Interviewer: What is the target here?

Designer: It is a toxin of the RelE/ParE family from the bacterium Polyangium, the toxin half of a type II toxin-antitoxin system. The sequence we have may be just one domain of it. The binder is a nanobody, a single antibody domain that usually makes contact through three loops, CDR1, CDR2 and CDR3.

Interviewer: Here are both chains, so that we can name residues. I number each one straight along its sequence, not by an antibody scheme.
Target: MRVELLSEARSELQAAAHWYDEQQPGLGDEFVGAVSRVIESVRKTPAAFPVWPGTEGGPTLIRRALVDRFPYAVAFEVHAECVLVLGIPHTRRHPLYWFKRAF
Starting nanobody: QVQLVESGGGLVQPGGSLRLSCVDSRSNLILYISNWYRQAPGKERELVAALANYKSTNYADSVKGRFTISRDNAKNTVYLQMRDLKPEDTAVYYCNLENRESDEPDPWGQGTQVTVSS

Predicted structure:
């Protein structure tokens, strides 16, 4: 199954990686590597991930996958031919700002 | 399915410069380790430059200080800037996107010829 990232999700990934690399050189690579690892797990078994709490009333199932070591998550929908990543939010800082990106 | 297109090769004199490009149609470039390989006639394909998922780079000793790998995520393009080119740099250059977390085959481009001669 193919994985697609919304442009907003790609921008969020880049911005977070930049911030981490500013804290410690090389940490940006570790962060993106951790996100990539989670996205691969999502690609293989997307239905194994729980529905994101608070999004159950929307038109589609939006699921959450936690990123190892980092306080971030991958928000995604499962479509017939792809997994669509809606956002890569910080788990403790933002309410569902990406929720309106869902279809 | 082939999703990478290399360009920017050509004929150049020793000491010259070229910039190779590799375009990825899938728009997920940031999730991959980007690699440039080269293969000279009668030789094995060798790694020339690598760009980790975000920023870290690694280079073959033979090209350190002369070659620079970079990425433009907005254009889904990986670059190899080659400076101070030498005849021993003559080869077909290939880009490759690596996802060490995936069990799917890594995509390769068709290659672009670089020829350094007087």
């Amino acid at each position: 199954m193919r994985v697609e990232l919304l442009s907003e999700a790609r921008s969020e990934l880049q911005a977070a990686a930049h911030w981490y690399d500013e804290q410690q050189p090389g940490l940006g690579d570790e962060f993106v590597g951790a996100v990539s690892r989670v996205i691969e797990s999502v690609r293989k078994t997307p239905a194994a991930f729980p529905v994101w709490p608070g999004t159950e009333g929307g038109p589609t199932l939006i699921r959450r996958a936690l990123v190892d070591r980092f306080p971030y998550a991958v928000a995604f929908e499962v479509h017939a031919e792809c997994v669509l990543v809606l956002g890569i939010p910080h788990t403790r800082r933002h309410p569902l700002y990406w929720f309106k990106r869902a279809f | 399915q082939v999703q990478l297109v290399e360009s920017g090769g050509g004929l150049v004199q020793p000491g010259g410069s070229l910039r190779l490009s590799c375009v990825d149609s899938r728009s997920n470039l940031i999730l991959y380790i980007s690699n440039w390989y080269r293969q000279a006639p009668g030789k094995e394909r060798e790694l020339v430059a690598a760009l980790a998922n975000y920023k870290s780079t690694n280079y073959a000793d033979s090209v350190k200080g002369r070659f620079t790998i970079s990425r433009d995520n907005a254009k889904n393009t990986v670059y190899l800037q080659m400076r101070d080119l030498k005849p021993e740099d003559t080869a077909v250059y290939y880009c490759n996107l690596e996802n060490r977390e995936s069990d799917e085959p890594d995509p390769w481009g068709q290659g672009t010829q670089v020829t350094v001669s007087s």
Where on the toxin does the nanobody sit?

Designer: Mostly on helices. Target residues Arg10, Leu13, Gln14, Ala17, His18 and Asp21 form one stretch, and Gly28 through Lys44 supply another. Leu5, on a strand, and Gly26, in a loop, lie at the edges. It is a mixed surface, with greasy patches among many charges. Everything I say about structure or binding comes from computed models and scores, not from laboratory measurements.

Interviewer: Start with CDR2. Suppose Tyr54Phe were present. Would this become a poorer predicted binder?

Designer: No, about as good as before, by the prediction, so the running best stays the starting design. Binder Tyr54 lies against target Ala17, His18, Asp21, Gly28 and Asp29, and also hydrogen-bonds to His18. Phe54 loses that bond but keeps all the packing and the backbone hydrogen bond to Asp29. The aromatic ring probably matters more than the hydroxyl.

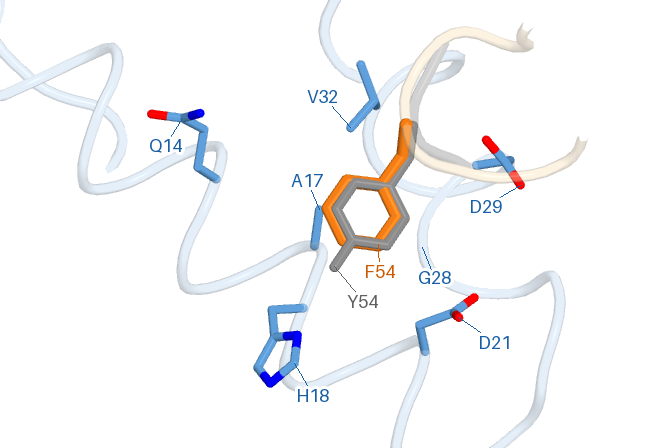
Tyr54Phe on the binder, with the old side chain in gray, the new one in orange, and target residues including His18, Asp21 and Asp29 in blue. These views use one predicted model apiece and draw its polar contacts as dashes; only those that persist from model to model count as bonds in the text.

Interviewer: Now CDR1. Classify the expected effect of Leu31Asn on affinity: enhancing, neutral or detrimental?

Designer: Detrimental, and by a large margin in the prediction; the mutation is dropped. Binder Leu31 packs on target Ser36 and Ile39, and its backbone hydrogen-bonds to Ser36. With Asn31 the model no longer settles on a reliable arrangement, so there are no new contacts to read. A likely reason is that a polar side chain is a poor partner for greasy Ile39.

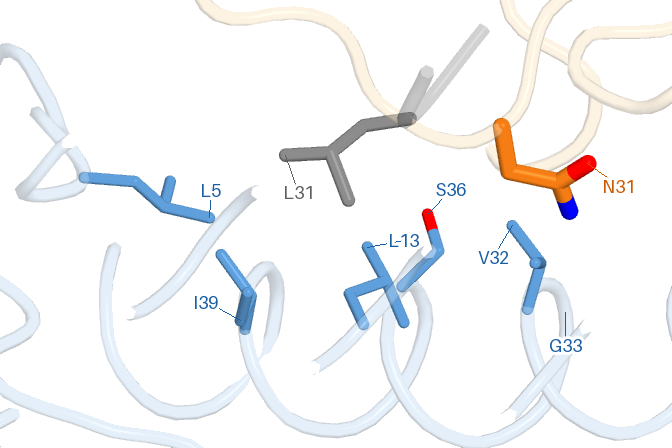
Leu31Asn on the binder, near target residues Leu13, Ser36 and Ile39.

Interviewer: Next, three mutations together: Ala52Pro, Lys55Arg and Glu101Ile. Can you tell me whether they damage the predicted interface?

Designer: Yes, binding is predicted to suffer, and the running best is unchanged. Before the change, binder Ala52 only grazes target Asp29, Lys55 forms a salt bridge with Asp21, and Glu101 forms one with Arg37 while resting on Glu40. The variant's pose is too uncertain to show what replaces these. Ile101 cannot carry the charge that Glu101 offers Arg37, which may contribute, but nothing here separates the three mutations.

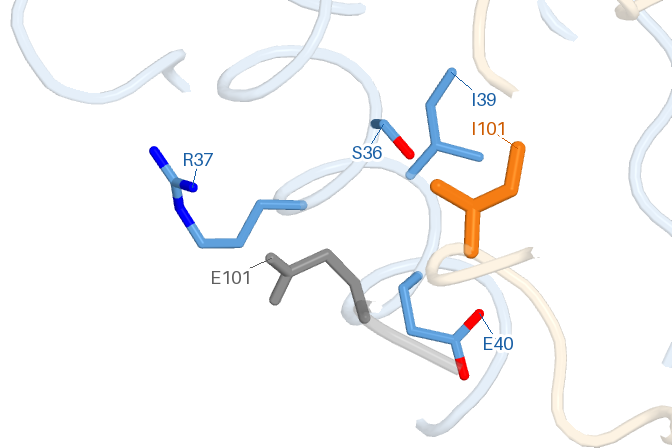
Glu101Ile on the binder, laid onto the earlier design's pose, near target residues Arg37 and Glu40.

Interviewer: Back to position 54. Would Tyr54Arg likely compromise the predicted hold on the target?

Designer: Yes, severely, according to the prediction, so Tyr54 stays. The site has acidic neighbors, target Asp21 and Asp29, so a positive charge might look attractive. Yet the model finds no dependable pose for Arg54. I infer that charge does not make up for the lost aromatic packing.

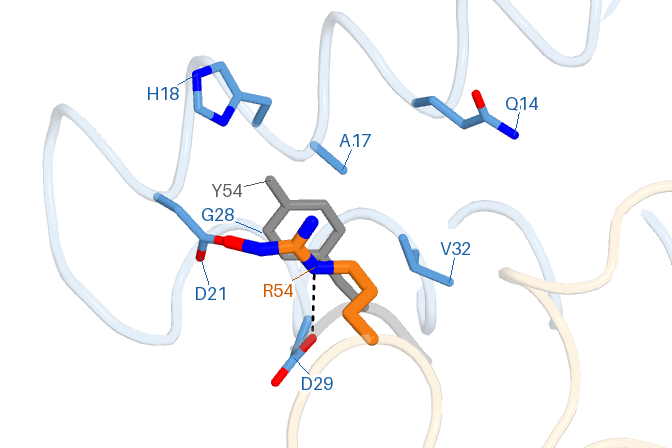
Tyr54Arg on the binder, near target residues Ala17, His18, Asp21 and Asp29.

Interviewer: Is it correct to say that the Ile30Val variant outperforms the running best in predicted binding?

Designer: Incorrect; predicted performance is on par, and Ile30 is kept. Binder Ile30 packs on target Leu13 and Gln14, while Val30 packs on Arg10 and Leu13. Nearby, Leu31 gains contact with target Leu5, and framework residue Asn73 gains a hydrogen bond to Gln14. Valine is smaller but still greasy, which probably suits Leu13 well enough.

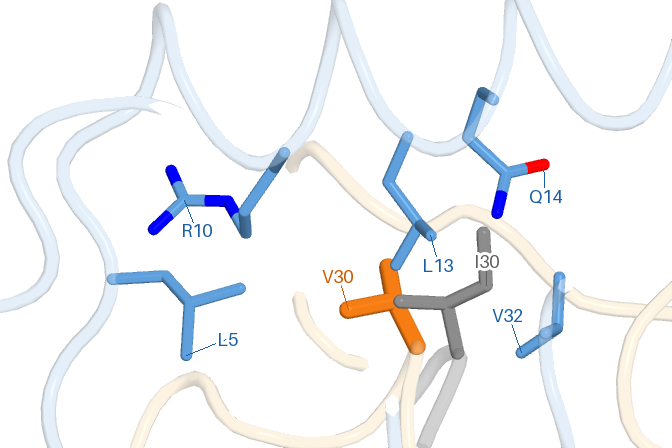
Ile30Val on the binder, near target residues Arg10, Leu13 and Gln14.

Interviewer: Suppose Ser56Asn were present. Would this be a poorer predicted binder?

Designer: No, it is predicted to be about as good, and the running best stands. Binder Ser56 hydrogen-bonds to target Asp29 through both its backbone and its side chain. Asn56 keeps a side-chain hydrogen bond and packs on Asp29, though the backbone bond is no longer seen. One polar group seems able to stand in for another here.

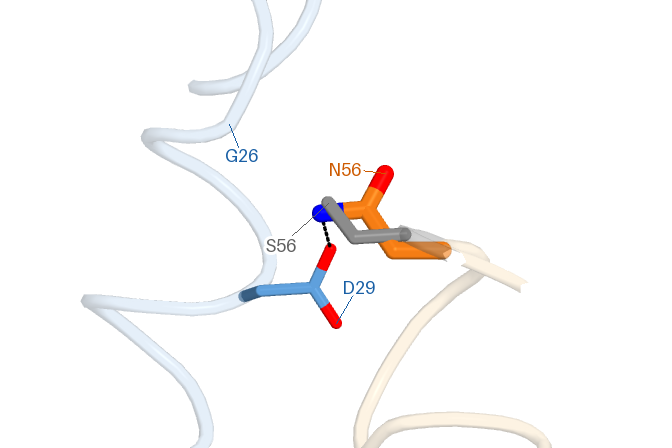
Ser56Asn on the binder, near target residues Gly26 and Asp29.

Interviewer: Classify the expected effect of Asn53Gly on affinity.

Designer: Neutral, in the prediction, and not carried forward. Binder Asn53 packs on target Val32; Gly53, with no side chain, only brushes Val32 and Asp29. Elsewhere, binder Asn28, Ile30 and Leu31 pick up contacts with target Leu5, Val32 and Leu13 respectively, which may offset the loss. Asn53 seems to contribute little.

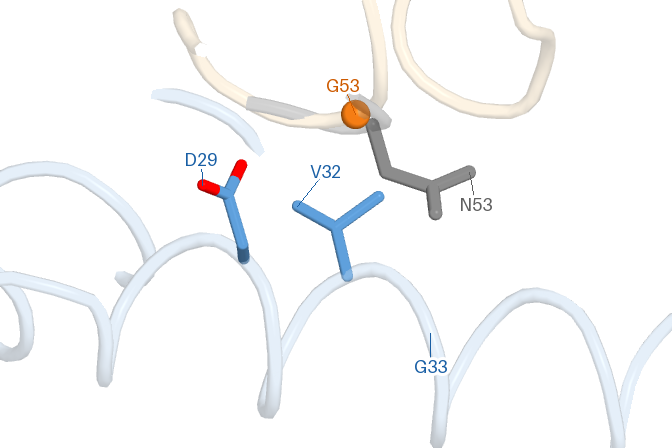
Asn53Gly on the binder, near target residues Asp29, Val32 and Gly33.

Interviewer: Can you tell me whether Ile30Asn damages the predicted interface?

Designer: Yes, binding is predicted to suffer, so Ile30 stays. The model gives no trustworthy placement for Asn30, so its contacts are unknown. Set beside the harmless valine, the result suggests that this spot against target Leu13 wants a greasy side chain, and asparagine is polar.

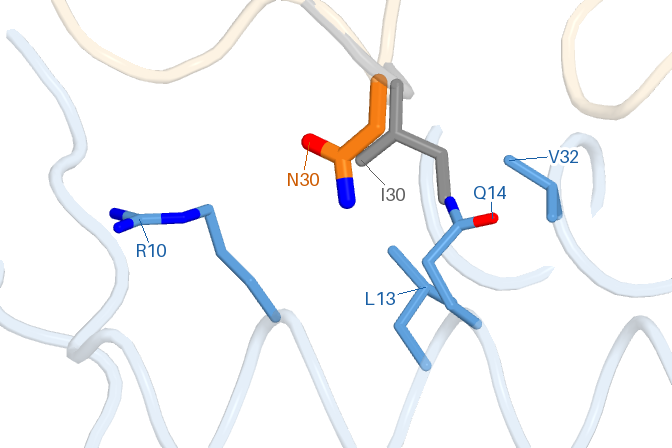
Ile30Asn on the binder, near target residues Arg10, Leu13 and Gln14.

Interviewer: Would Asn53Ser likely compromise the predicted hold on the target?

Designer: Unlikely; the hold is expected to stay the same, and the running best does too. Ser53 still packs on target Val32, as Asn53 does, and binder Glu101 gains contact with Ser36. Swapping one small polar residue for another changes little here.

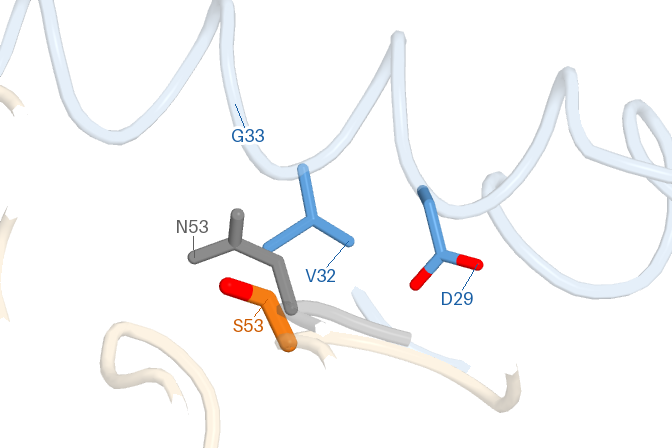
Asn53Ser on the binder, near target residues Asp29, Val32 and Gly33.

Interviewer: Same position, much larger side chain. Is it correct to say that the Asn53Phe variant outperforms the running best in predicted binding?

Designer: Correct; it is predicted to bind better, and Phe53 is carried forward. Where Asn53 touches only target Val32, Phe53 packs on Val32, Gly33 and Ser36, and its neighbor Ala52 now packs on Asp29. A broad aromatic ring probably covers this part of the helix better than a small polar group.

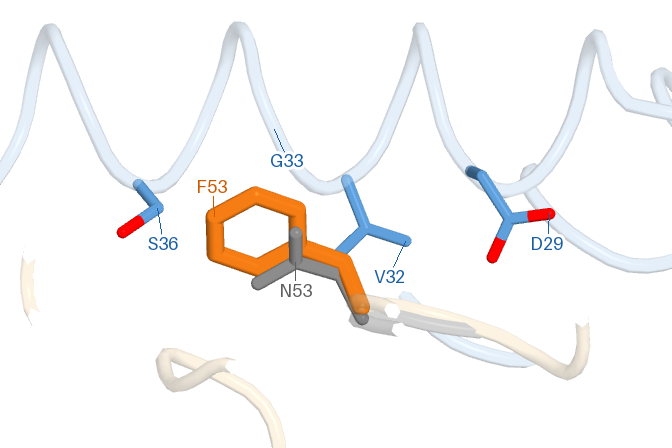
Asn53Phe on the binder, near target residues Val32, Gly33 and Ser36.

Interviewer: With Phe53 in place, suppose Leu31Phe, Ala52Val and Tyr54Ser were present together. Would this be a poorer predicted binder?

Designer: Yes, a far poorer one, by the prediction, and all three are dropped. They alter residues that contact target Ser36 and Ile39, Asp29, and the patch from Ala17 to Asp29. No believable pose emerges to show what went wrong. Ser54 has no aromatic ring, which is a plausible weakness, but the blame cannot be divided among the three.

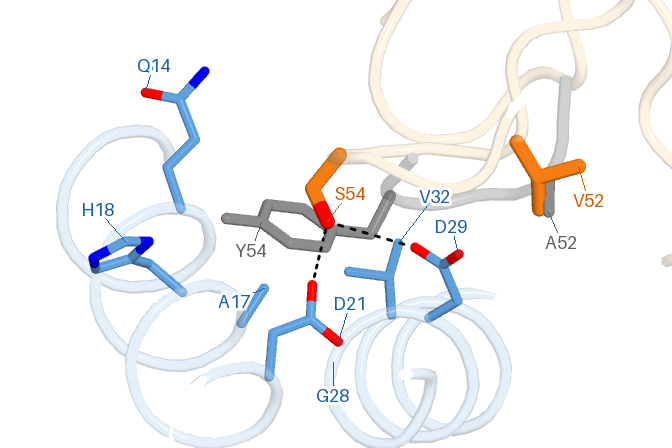
Tyr54Ser and Ala52Val on the binder, near target residues Ala17, His18, Asp21 and Asp29.

Interviewer: Another trio: Phe53Asn, Lys55Gly and Asp103Gly. Classify the expected effect on affinity.

Designer: Detrimental, strongly so in the prediction; the running best is unchanged. Phe53 gives up its aromatic ring, and Lys55 gives up the side chain that forms a salt bridge with target Asp21. Binder Asp103 has no steady contact at this stage. The modelled pose is again unreliable, and this variant alone cannot say which mutation matters most.

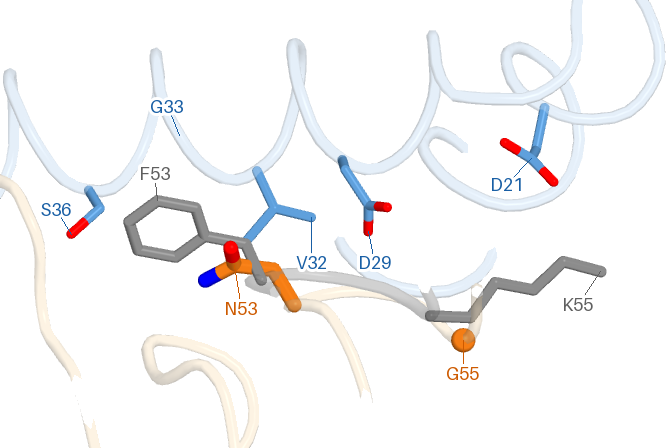
Phe53Asn and Lys55Gly on the binder, near target residues Asp21, Val32, Gly33 and Ser36.

Interviewer: Tyr54Phe again, now alongside Phe53. Can you tell me whether it damages the predicted interface?

Designer: No, binding is predicted to hold at the same level, and Tyr54 stays for now. As before, the hydrogen bond to target His18 goes, while the packing and the backbone bond to Asp29 remain. The hydroxyl again looks dispensable.

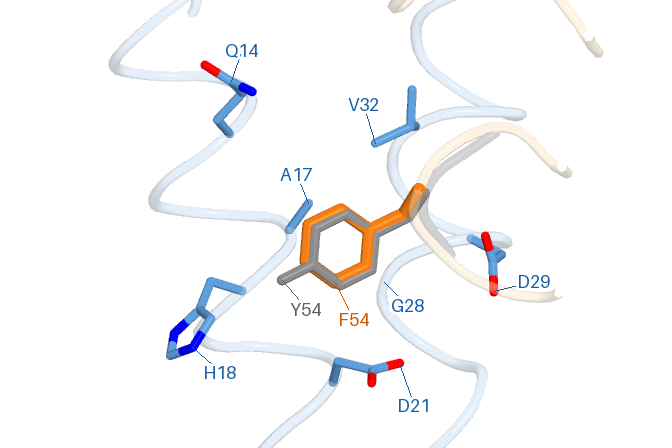
Tyr54Phe on the binder beside Phe53, near target residues His18, Asp21, Gly28 and Asp29.

Interviewer: On to CDR3. Would Glu101Tyr likely compromise the predicted hold on the target?

Designer: Unlikely; the hold is predicted to tighten, and Tyr101 joins the running best. In the Phe53 design, binder Glu101 packs on target Arg37 and Glu40. Tyr101 keeps both contacts and adds Gly33 and Ser36. The larger aromatic surface is a likely reason.

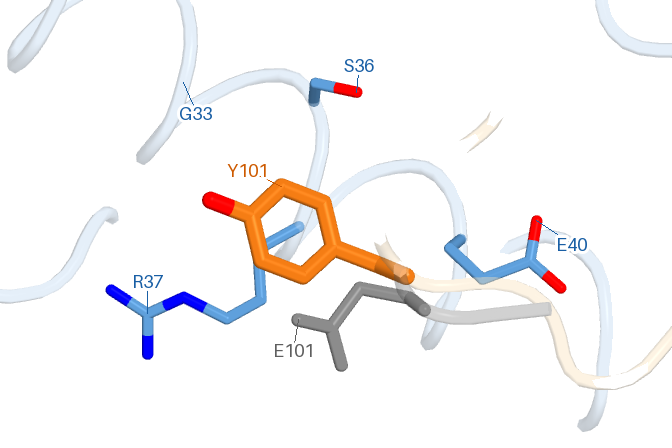
Glu101Tyr on the binder, near target residues Gly33, Ser36, Arg37 and Glu40.

Interviewer: Now Asn28Asp, Tyr32Arg and Tyr54Phe together. Is it correct to say that this variant outperforms the running best in predicted binding?

Designer: Correct; it is predicted to be better, and all three mutations are carried forward. The contacts do not really explain why. Asp28 loses the side-chain hydrogen bond that Asn28 makes to the backbone of target Val3, and only grazes Arg10. Position 32 has no steady contact before or after. Phe54 loses the bond to His18, a swap that was neutral alone on two earlier backgrounds. Ile30 shifts from Gln14 to Arg10, and Asn73 gains a hydrogen bond to Gln14. The gain belongs to the group.

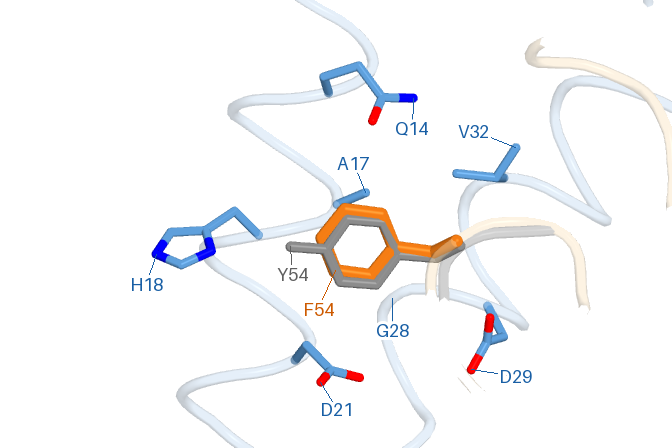
Tyr54Phe on the binder, from the variant that also has Asn28Asp and Tyr32Arg, near target residues His18, Asp21 and Asp29.

Interviewer: Suppose Ser56Thr were present. Would this be a poorer predicted binder?

Designer: No, about as good, by the prediction, so Ser56 remains. Thr56 keeps a side-chain hydrogen bond to target Asp29 but not the backbone one. Threonine also has a hydroxyl, which probably explains the tolerance.

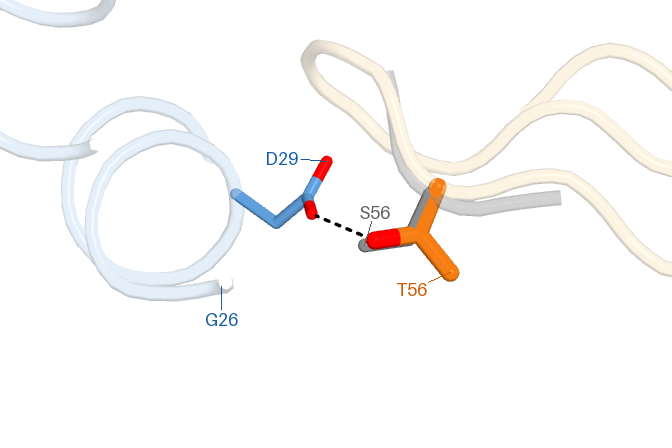
Ser56Thr on the binder, near target residues Gly26 and Asp29.

Interviewer: Classify the expected effect of Phe53Asn, this time by itself.

Designer: Detrimental, and by a large margin in the prediction; Phe53 stays. Asn53 keeps only target Val32, losing Gly33 and Ser36, and binder Ala52 loses its packing on Asp29. Ile30 regains Gln14, which evidently does not compensate. The lost aromatic surface is the likely cause.

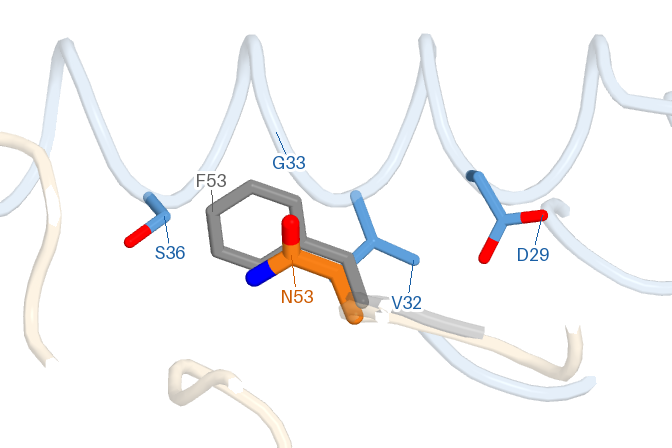
Phe53Asn on the binder, near target residues Asp29, Val32, Gly33 and Ser36.

Interviewer: And Ile30Arg? Can you tell me whether it damages the predicted interface?

Designer: Yes, binding is predicted to suffer badly, and Ile30 is retained. Ile30 packs on target Arg10 and Leu13, but the model cannot place Arg30 with any assurance. A positive charge brought near Arg10 would probably be repelled.

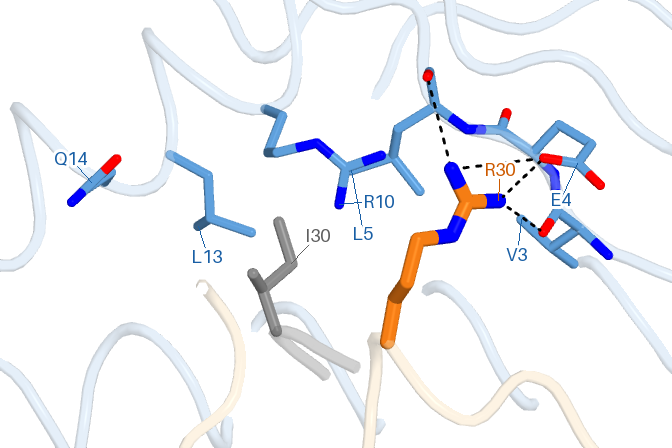
Ile30Arg on the binder, near target residues Arg10, Leu13 and Gln14.

Interviewer: So which design finishes on top?

Designer: The one carrying Asn28Asp, Tyr32Arg, Asn53Phe, Tyr54Phe and Glu101Tyr. It is predicted to bind far better than the starting nanobody, and its modelled interface is a confident one. Whether it binds in reality is unknown.
Final nanobody: QVQLVESGGGLVQPGGSLRLSCVDSRSDLILRISNWYRQAPGKERELVAALAFFKSTNYADSVKGRFTISRDNAKNTVYLQMRDLKPEDTAVYYCNLENRYSDEPDPWGQGTQVTVSS

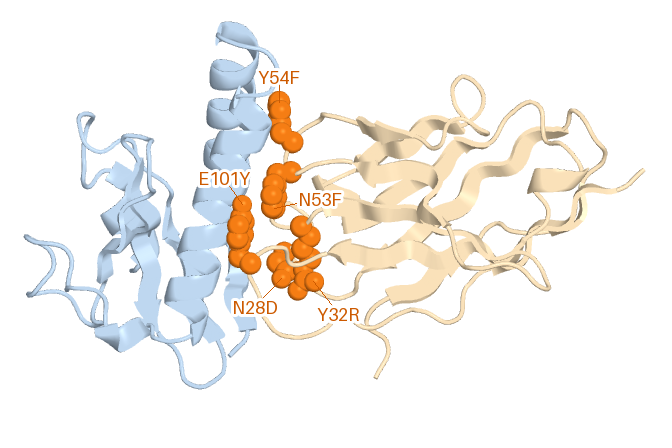
The whole final complex, with the target in pale blue, the binder in pale orange, and the side chains that differ from the start shown as orange spheres.

Interviewer: What, then, does this target want from a binder?

Designer: The predictions favor aromatic side chains at three binder positions. Position 53 wants phenylalanine over target Val32, Gly33 and Ser36; asparagine, serine and glycine were interchangeable at first, but going back to asparagine later was costly. Position 54 wants a ring, tyrosine or phenylalanine, against Ala17, His18 and Asp21, and arginine fails there. Position 101 favors tyrosine over glutamate, along Gly33 to Glu40.

CDR1 should stay greasy where it meets the helices. Isoleucine or valine suits position 30, while asparagine and especially arginine do not. Leucine suits position 31, and asparagine does not.

Polar groups help at the acidic edge. Serine, asparagine and threonine all serve at position 56, beside Asp29. Lys55 pairs with Asp21 and seems worth keeping, though its replacements were tested only in groups. In the final model, binder Asp103 also forms a salt bridge with target Lys44, but its removal was likewise never tested alone.

The benefit of Asp28 and Arg32 remains unexplained, so I would not make a rule of either. What the predictions advise against is giving up greasy or aromatic contact for polarity or charge at the center of this site.